Student: The target is the molybdopterin synthase sulfur carrier subunit from Planctomycetales, with this sequence: MNVEVKLFAVAKQLSGTESISVELPADATVEELREAISEQHAELRDITARAMIAINAEYVNNKASVPADSEIALIPPVSGG

The starting nanobody, numbered sequentially along its chain, is: DVQLVESGGGVVQPGGSLRLSCVASGYTESLDEMGWYRQAPGKEREKVAHILIYGLANYADSAKGRFTISRDESKNTVYLQMNSLRPEDTAAYYCRATNYPGGVDYWGQGTLVTVSS

Backbone model:
């Protein structure tokens, strides 16, 4: 399946776009989504490891499933000092 | 210690508007998710809206199209603009914040909203 992932802050800057398309297996987990982003969009590899994933504006853990037709966002950590 | 202080509640006629504010103080780390919940007398507390860092918002069905949540990152403040108010919106409105991914919930003491003619 293909999902759209919205990008913010440093992720948006690194990719040069507001969103990316990511191909996933059916019944993929959030962990598999992170791996797919890293493989399909190498410029985002480092930030994807540190970012949170939100599905429909709710944070999810790596074990959660990625629903079809969901709104997905990659949310980089707030830049600390 | 993190403290949340709500303001902006009051009495308003049906069809009117109110803007609620919630200011976080005493914080040592950025607050990630902020939101508004409400509880009418004799009912369970329910979510009205929440907003993540970078402005991603989620609304309860009862709030969609009438209420707008927003936040000011520079002031650790969240707002709820409530338009087209109905008597059913009468409730105590509570601010909630959490510092994901660590998961500590902070709650305000509430501000009363009464919608009556």
């Amino acid at each position: 399946m293909n999902v759209e992932v919205k990008l913010f802050a440093v992720a948006k800057q690194l990719s040069g776009t507001e969103s990316i398309s990511v191909e996933l297996p059916a019944d993929a987990t959030v962990e598999e989504l992170r791996e797919a982003i890293s493989e399909q969009h190498a410029e985002l590899r480092d930030i994807t490891a540190r970012a949170m994933i939100a599905i429909n504006a709710e944070y999810v853990n790596n074990k959660a499933s990625v629903p079809a037709d969901s709104e997905i966002a990659l949310i980089p950590p707030v830049s600390g000092g | 210690d993190v403290q949340l202080v709500e303001s902006g509640g009051g009495v308003v006629q049906p069809g009117g508007s109110l803007r609620l504010s919630c200011v976080a103080s005493g914080y040592t780390e950025s607050l990630d998710e902020m939101g508004w919940y409400r509880q009418a007398p004799g009912k369970e507390r329910e979510k009205v809206a929440h907003i993540l860092i970078y402005g991603l918002a989620n609304y309860a069905d009862s709030a969609k199209g009438r209420f707008t949540i927003s936040r000011d990152e520079s002031k650790n403040t969240v707002y709820l603009q409530m338009n087209s108010l109905r008597p059913e919106d009468t409730a105590a409105y509570y601010c909630r914040a959490t510092n994901y991914p660590g998961g500590v919930d902070y709650w305000g003491q509430g501000t009363l909203v009464t919608v009556s003619s």

Tutor: All the structures and binding outcomes here are computed predictions, not measurements.

Student: Binder Y54, in CDR2, packs against target F8, A9 and I75. With Y54N, which way would binding move?

Tutor: Sharply downward, most likely. The model finds no reliable bound arrangement. Small, polar asparagine probably cannot cover that hydrophobic patch as a ring does.

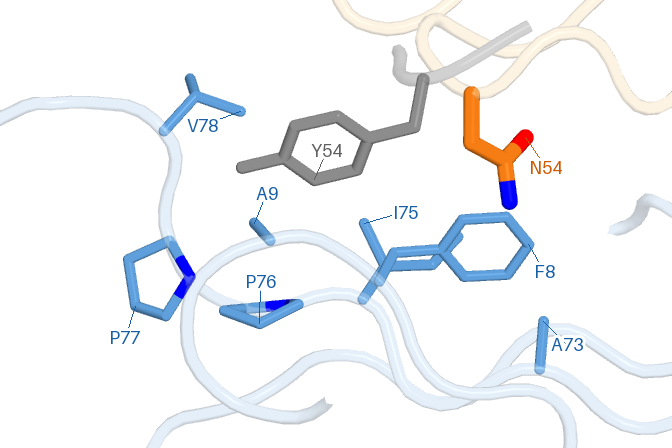
Y54N near target F8, A9 and I75, with the old side chain gray, the new one orange and target residues blue. In every panel, a dashed line is a polar contact in that particular model; a bond that most other predictions lack is treated as absent in the text.

Student: Binder N58, in CDR2, hydrogen-bonds to the backbone of target N56. Would N58S bind more strongly or weakly?

Tutor: Neither; it is predicted to be comparable. Serine only grazes target N56 and A57, and binder D32 loses its contacts with target Y59. The asparagine's hydrogen bond seems dispensable.

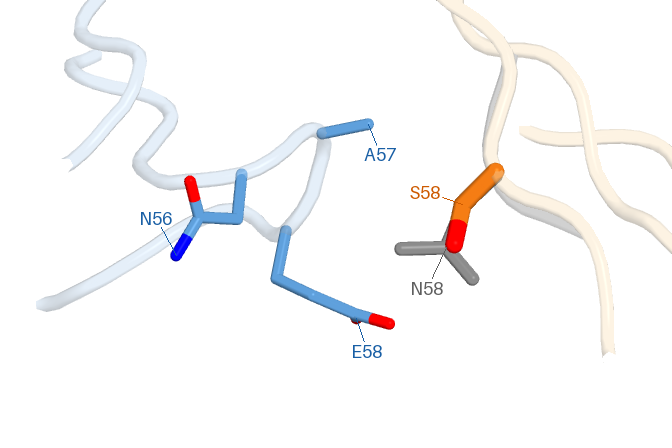
N58S beside target N56, A57 and E58.

Student: Binder H50, in CDR2, hydrogen-bonds to target A57's backbone and rests against target E58. How would you characterise H50N?

Tutor: Impaired binding, by prediction. Asparagine keeps the hydrogen bond but loses the packing on E58, so the ring's bulk may matter too.

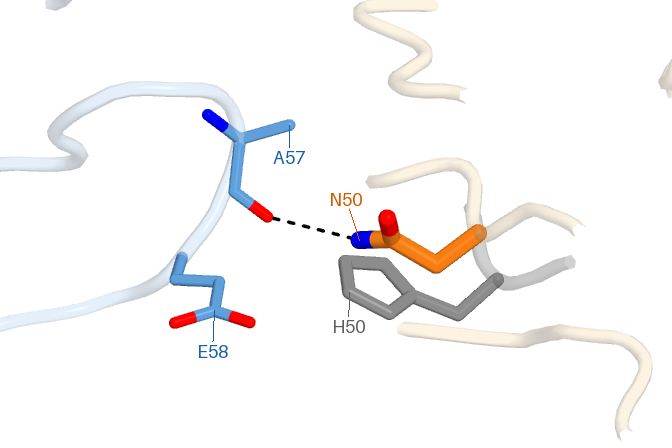
H50N with target A57 and E58.

Student: Would ordering Y54F, at the tyrosine on target F8, A9 and I75, give me a better binder?

Tutor: No, an equivalent one is expected. Phenylalanine still covers F8 and I75, though not A9. The ring apparently matters more than the hydroxyl.

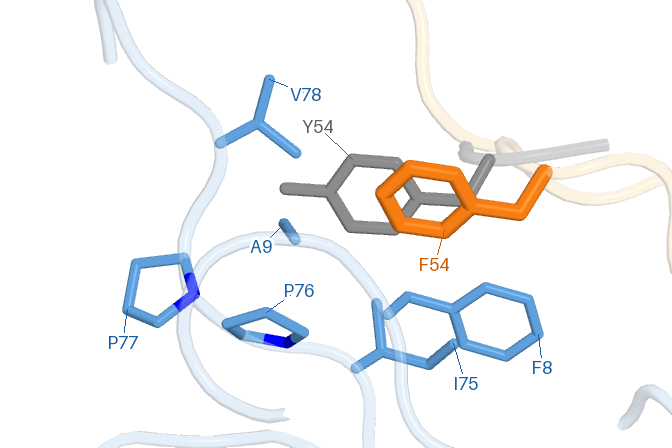
Y54F with target F8, A9 and I75.

Student: Binder L52, in CDR2, lies against target A57 and Y59. Where would L52M take binding?

Tutor: Probably nowhere. Methionine keeps both contacts and also reaches target A54. A flexible hydrophobic chain seems an adequate substitute for leucine.

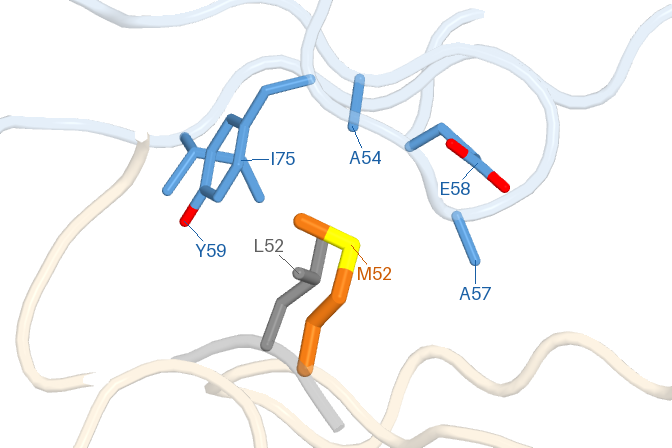
L52M among target A54, A57 and Y59.

Student: Take L52F+L56F+P101R. Binder L52 meets target A57 and Y59, L56 in CDR2 meets target F8 and I75, and P101 in CDR3 brushes target M52. Stronger or weaker?

Tutor: Much weaker, by prediction, with no dependable complex. The larger side chains may crowd the interface, but no one mutation can be blamed.

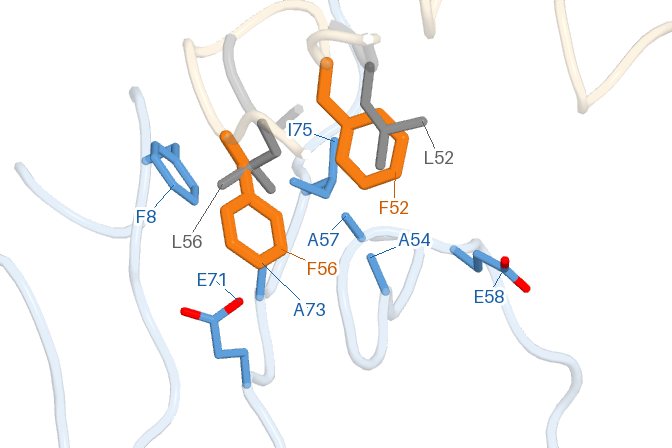
L52F and L56F near target F8, A54, A57 and I75.

Student: What is the outcome of L56H, replacing the leucine on target F8 and I75?

Tutor: Severely impaired binding is predicted, and the model cannot place the binder with confidence. A polar, rigid ring probably suits these greasy neighbours poorly.

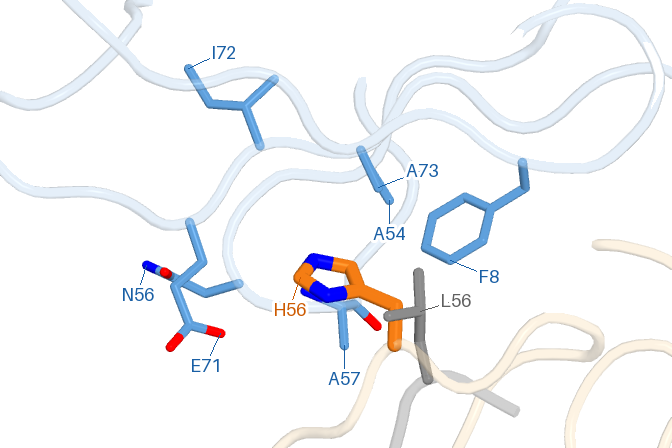
L56H near target F8, A54 and A57.

Student: Would L56A, at that same leucine, give me a better binder?

Tutor: No, a worse one is expected. Alanine touches target A57 but loses F8 and I75. The site seems to need nonpolar bulk, though a small side chain does less harm than histidine.

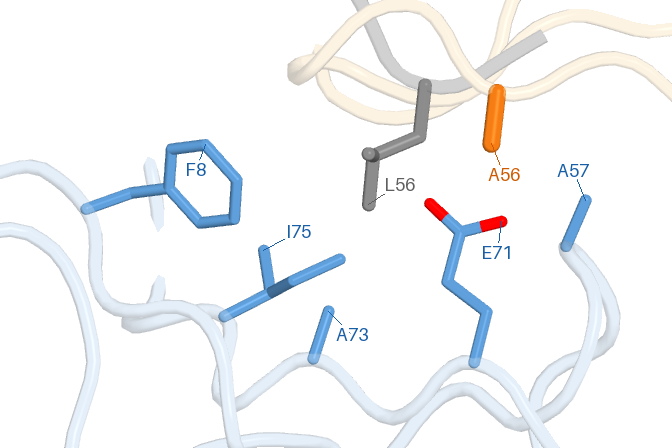
L56A with target F8, A57 and I75.

Student: Binder D32, in CDR1, hydrogen-bonds to target Y59 and packs against it. Which way would D32S move binding?

Tutor: Upward, most likely. Serine still packs on Y59, with a hydrogen bond involving backbone, and binder S30 gains contact with target V78. A smaller, uncharged residue may let CDR1 settle closer. This variant becomes the best design so far, so D32S carries forward.

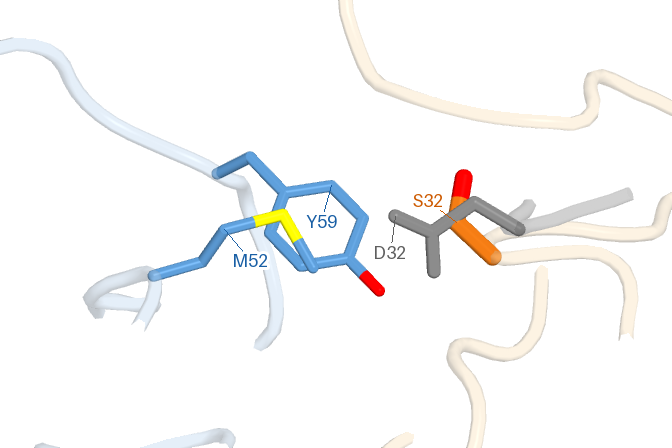
D32S beside target M52 and Y59.

Student: The binder's A57, in CDR2, just skims the target's A57. Is A57T stronger or weaker than the best design so far?

Tutor: Neither, in the model. Threonine makes equally little contact, so this position probably contributes little.

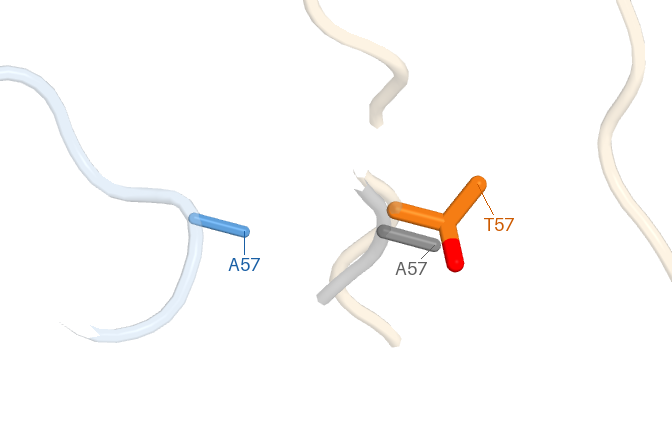
Binder mutation A57T beside target A57.

Student: Consider S32L+L52M+N58F. Binder S32 bonds to and packs on target Y59, L52 meets target A57 and Y59, and N58 bonds to target N56's backbone. What happens?

Tutor: Predicted binding is impaired. Binder L32 packs on target M52 and Y59, the methionine adds target A54, and binder Y54 reaches target P76. But both hydrogen bonds go, binder F58 makes only glancing contact, and binder S30 leaves target V78. L52M alone was neutral earlier, so suspicion falls on the other mutations or the combination.

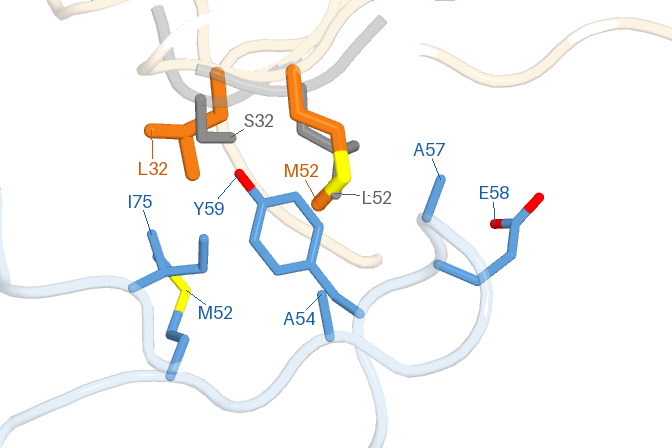
S32L and L52M with target M52, A54, A57 and Y59.

Student: Would Y54W, at the ring on target F8, A9 and I75, give me a better binder?

Tutor: No, a worse one is predicted. Tryptophan touches the same residues, so the contacts don't explain it. Perhaps a single ring fits more comfortably.

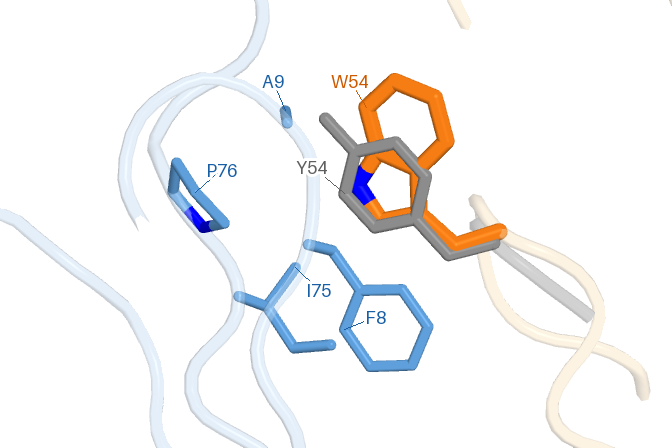
Y54W against target F8, A9 and I75.

Student: If the leucine on target A57 and Y59 changes by L52V, where does binding go?

Tutor: Steeply downward, most likely, with no trustworthy docking. Since methionine is tolerated, valine may be too short, or branch too near the backbone.

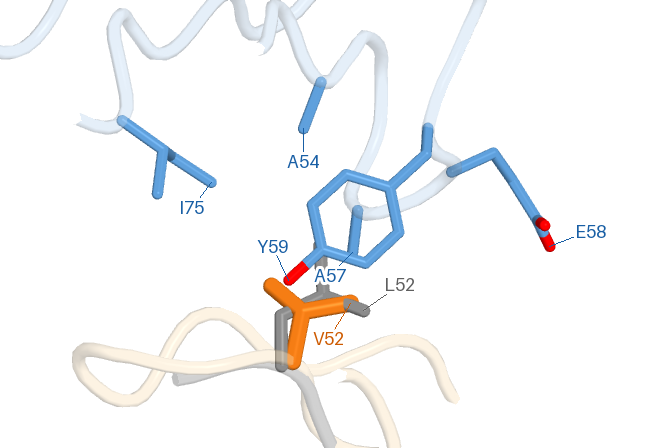
L52V near target A54, A57 and Y59.

Student: Take S30T+L52V+Y54R. Binder S30, in CDR1, touches target V78; L52 touches target A57 and Y59; and Y54 covers target F8, A9 and I75. Stronger or weaker?

Tutor: Far weaker, by prediction, without a reliable complex. L52V alone does as much, so we learn little about the other mutations.

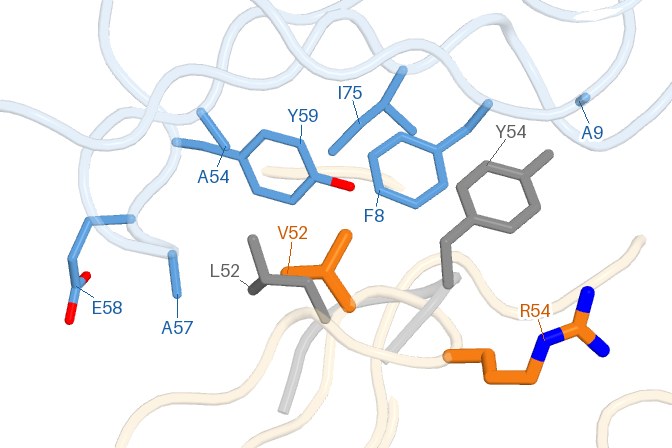
L52V and Y54R near target F8, A9, A57, Y59 and I75.

Student: How would you characterise L52D, again at the leucine on target A57 and Y59?

Tutor: Greatly impaired binding in the model, which settles on no convincing arrangement. Burying a carboxylate against nonpolar surface, near target E58, is probably costly.

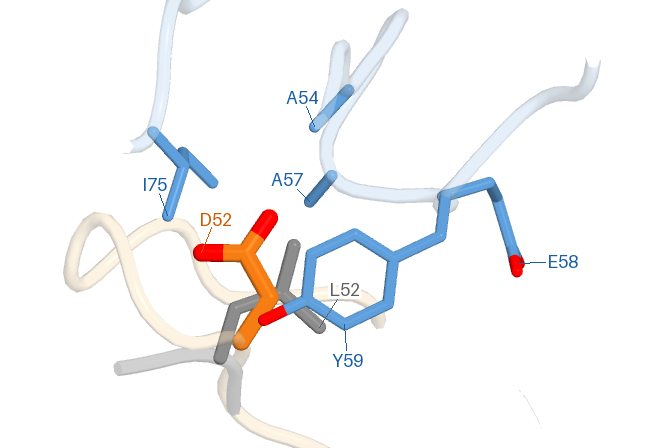
L52D laid onto the earlier design's pose, with target A57, E58 and Y59.

Student: Binder I53, in CDR2, packs on target V78. Would I53L give me a better binder?

Tutor: Yes, a better one is predicted. Leucine keeps V78, adds target I75 and makes a backbone hydrogen bond with target Y59. Binder Y54 now packs on target P76 and bonds to its backbone, and binder L52 reaches target E58, though binder L56 loses contact with target A57. Moving the branch outward may let the loop seat better. I53L joins D32S in the best design so far.

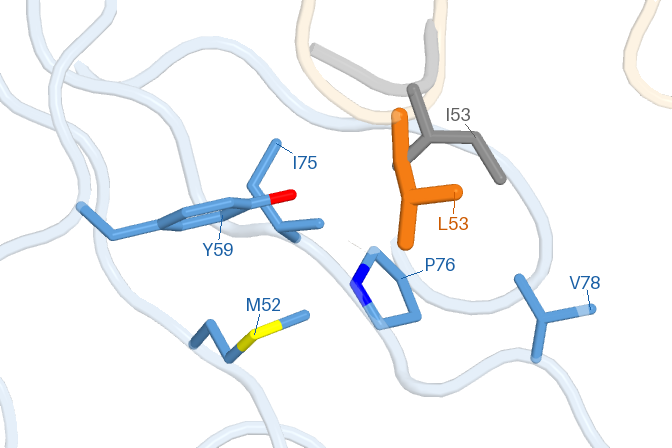
I53L with target Y59, I75, P76 and V78.

Student: Consider E29F+L56I+N58K. Binder E29, in CDR1, has no stable target contact, L56 now packs on target F8, and N58 bonds to target N56's backbone. Which way does binding move?

Tutor: Upward, most likely. Binder I56 packs on target F8, A57 and I75. Binder K58 lies along target A57 and E58, forming a salt bridge with E58. Binder F29 makes no lasting contact, and binder L52 leaves E58. Fuller packing and charge pairing are plausible reasons, but no mutation is isolated. All three are kept.

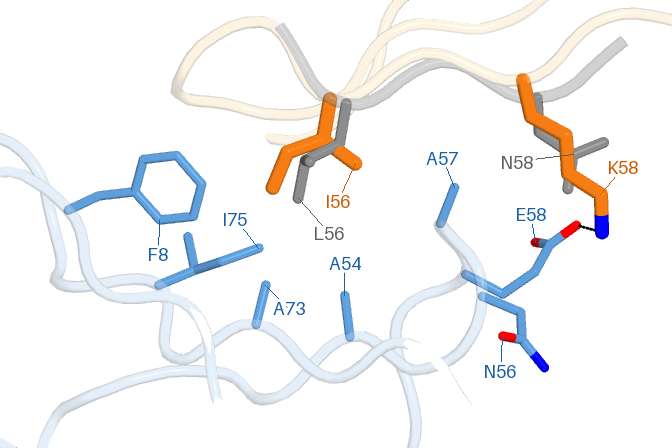
L56I and N58K with target F8, A57, E58 and I75.

Student: Which design is best overall?

Tutor: The one with E29F+D32S+I53L+L56I+N58K. It has a confidently modelled interface and is predicted to bind far better than the start: DVQLVESGGGVVQPGGSLRLSCVASGYTFSLSEMGWYRQAPGKEREKVAHILLYGIAKYADSAKGRFTISRDESKNTVYLQMNSLRPEDTAAYYCRATNYPGGVDYWGQGTLVTVSS

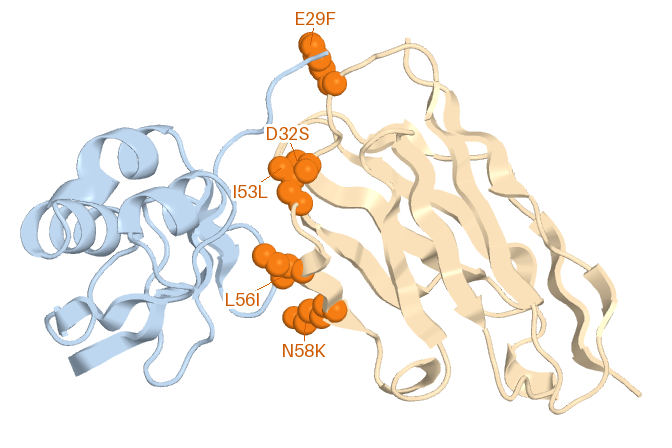
The final complex, with the target pale blue, the binder pale orange and side chains that differ from the start as orange spheres.

Student: What does this target want from a binder?

Tutor: The predictions favor a closely fitted, hydrophobic CDR2 over target F8, A57, Y59, I75 and V78. Binder position 52 wants leucine or methionine, 53 prefers leucine to isoleucine, and 54 wants tyrosine or phenylalanine. Position 56 suits leucine, or isoleucine in the final combination.

Around that core, they favor binder H50 bonding to target A57's backbone and a small, neutral serine at 32 against target Y59. Binder S30 on target V78 and P101 on target M52 and Y59 complete the interface. Lysine at binder 58 pairs with acidic target E58, though its separate benefit is untested.

They argue against valine or aspartate at binder 52, asparagine or tryptophan at 54, histidine or alanine at 56, and asparagine at 50. Hydrophobicity alone seems insufficient here: side chains also need the length and shape to fit.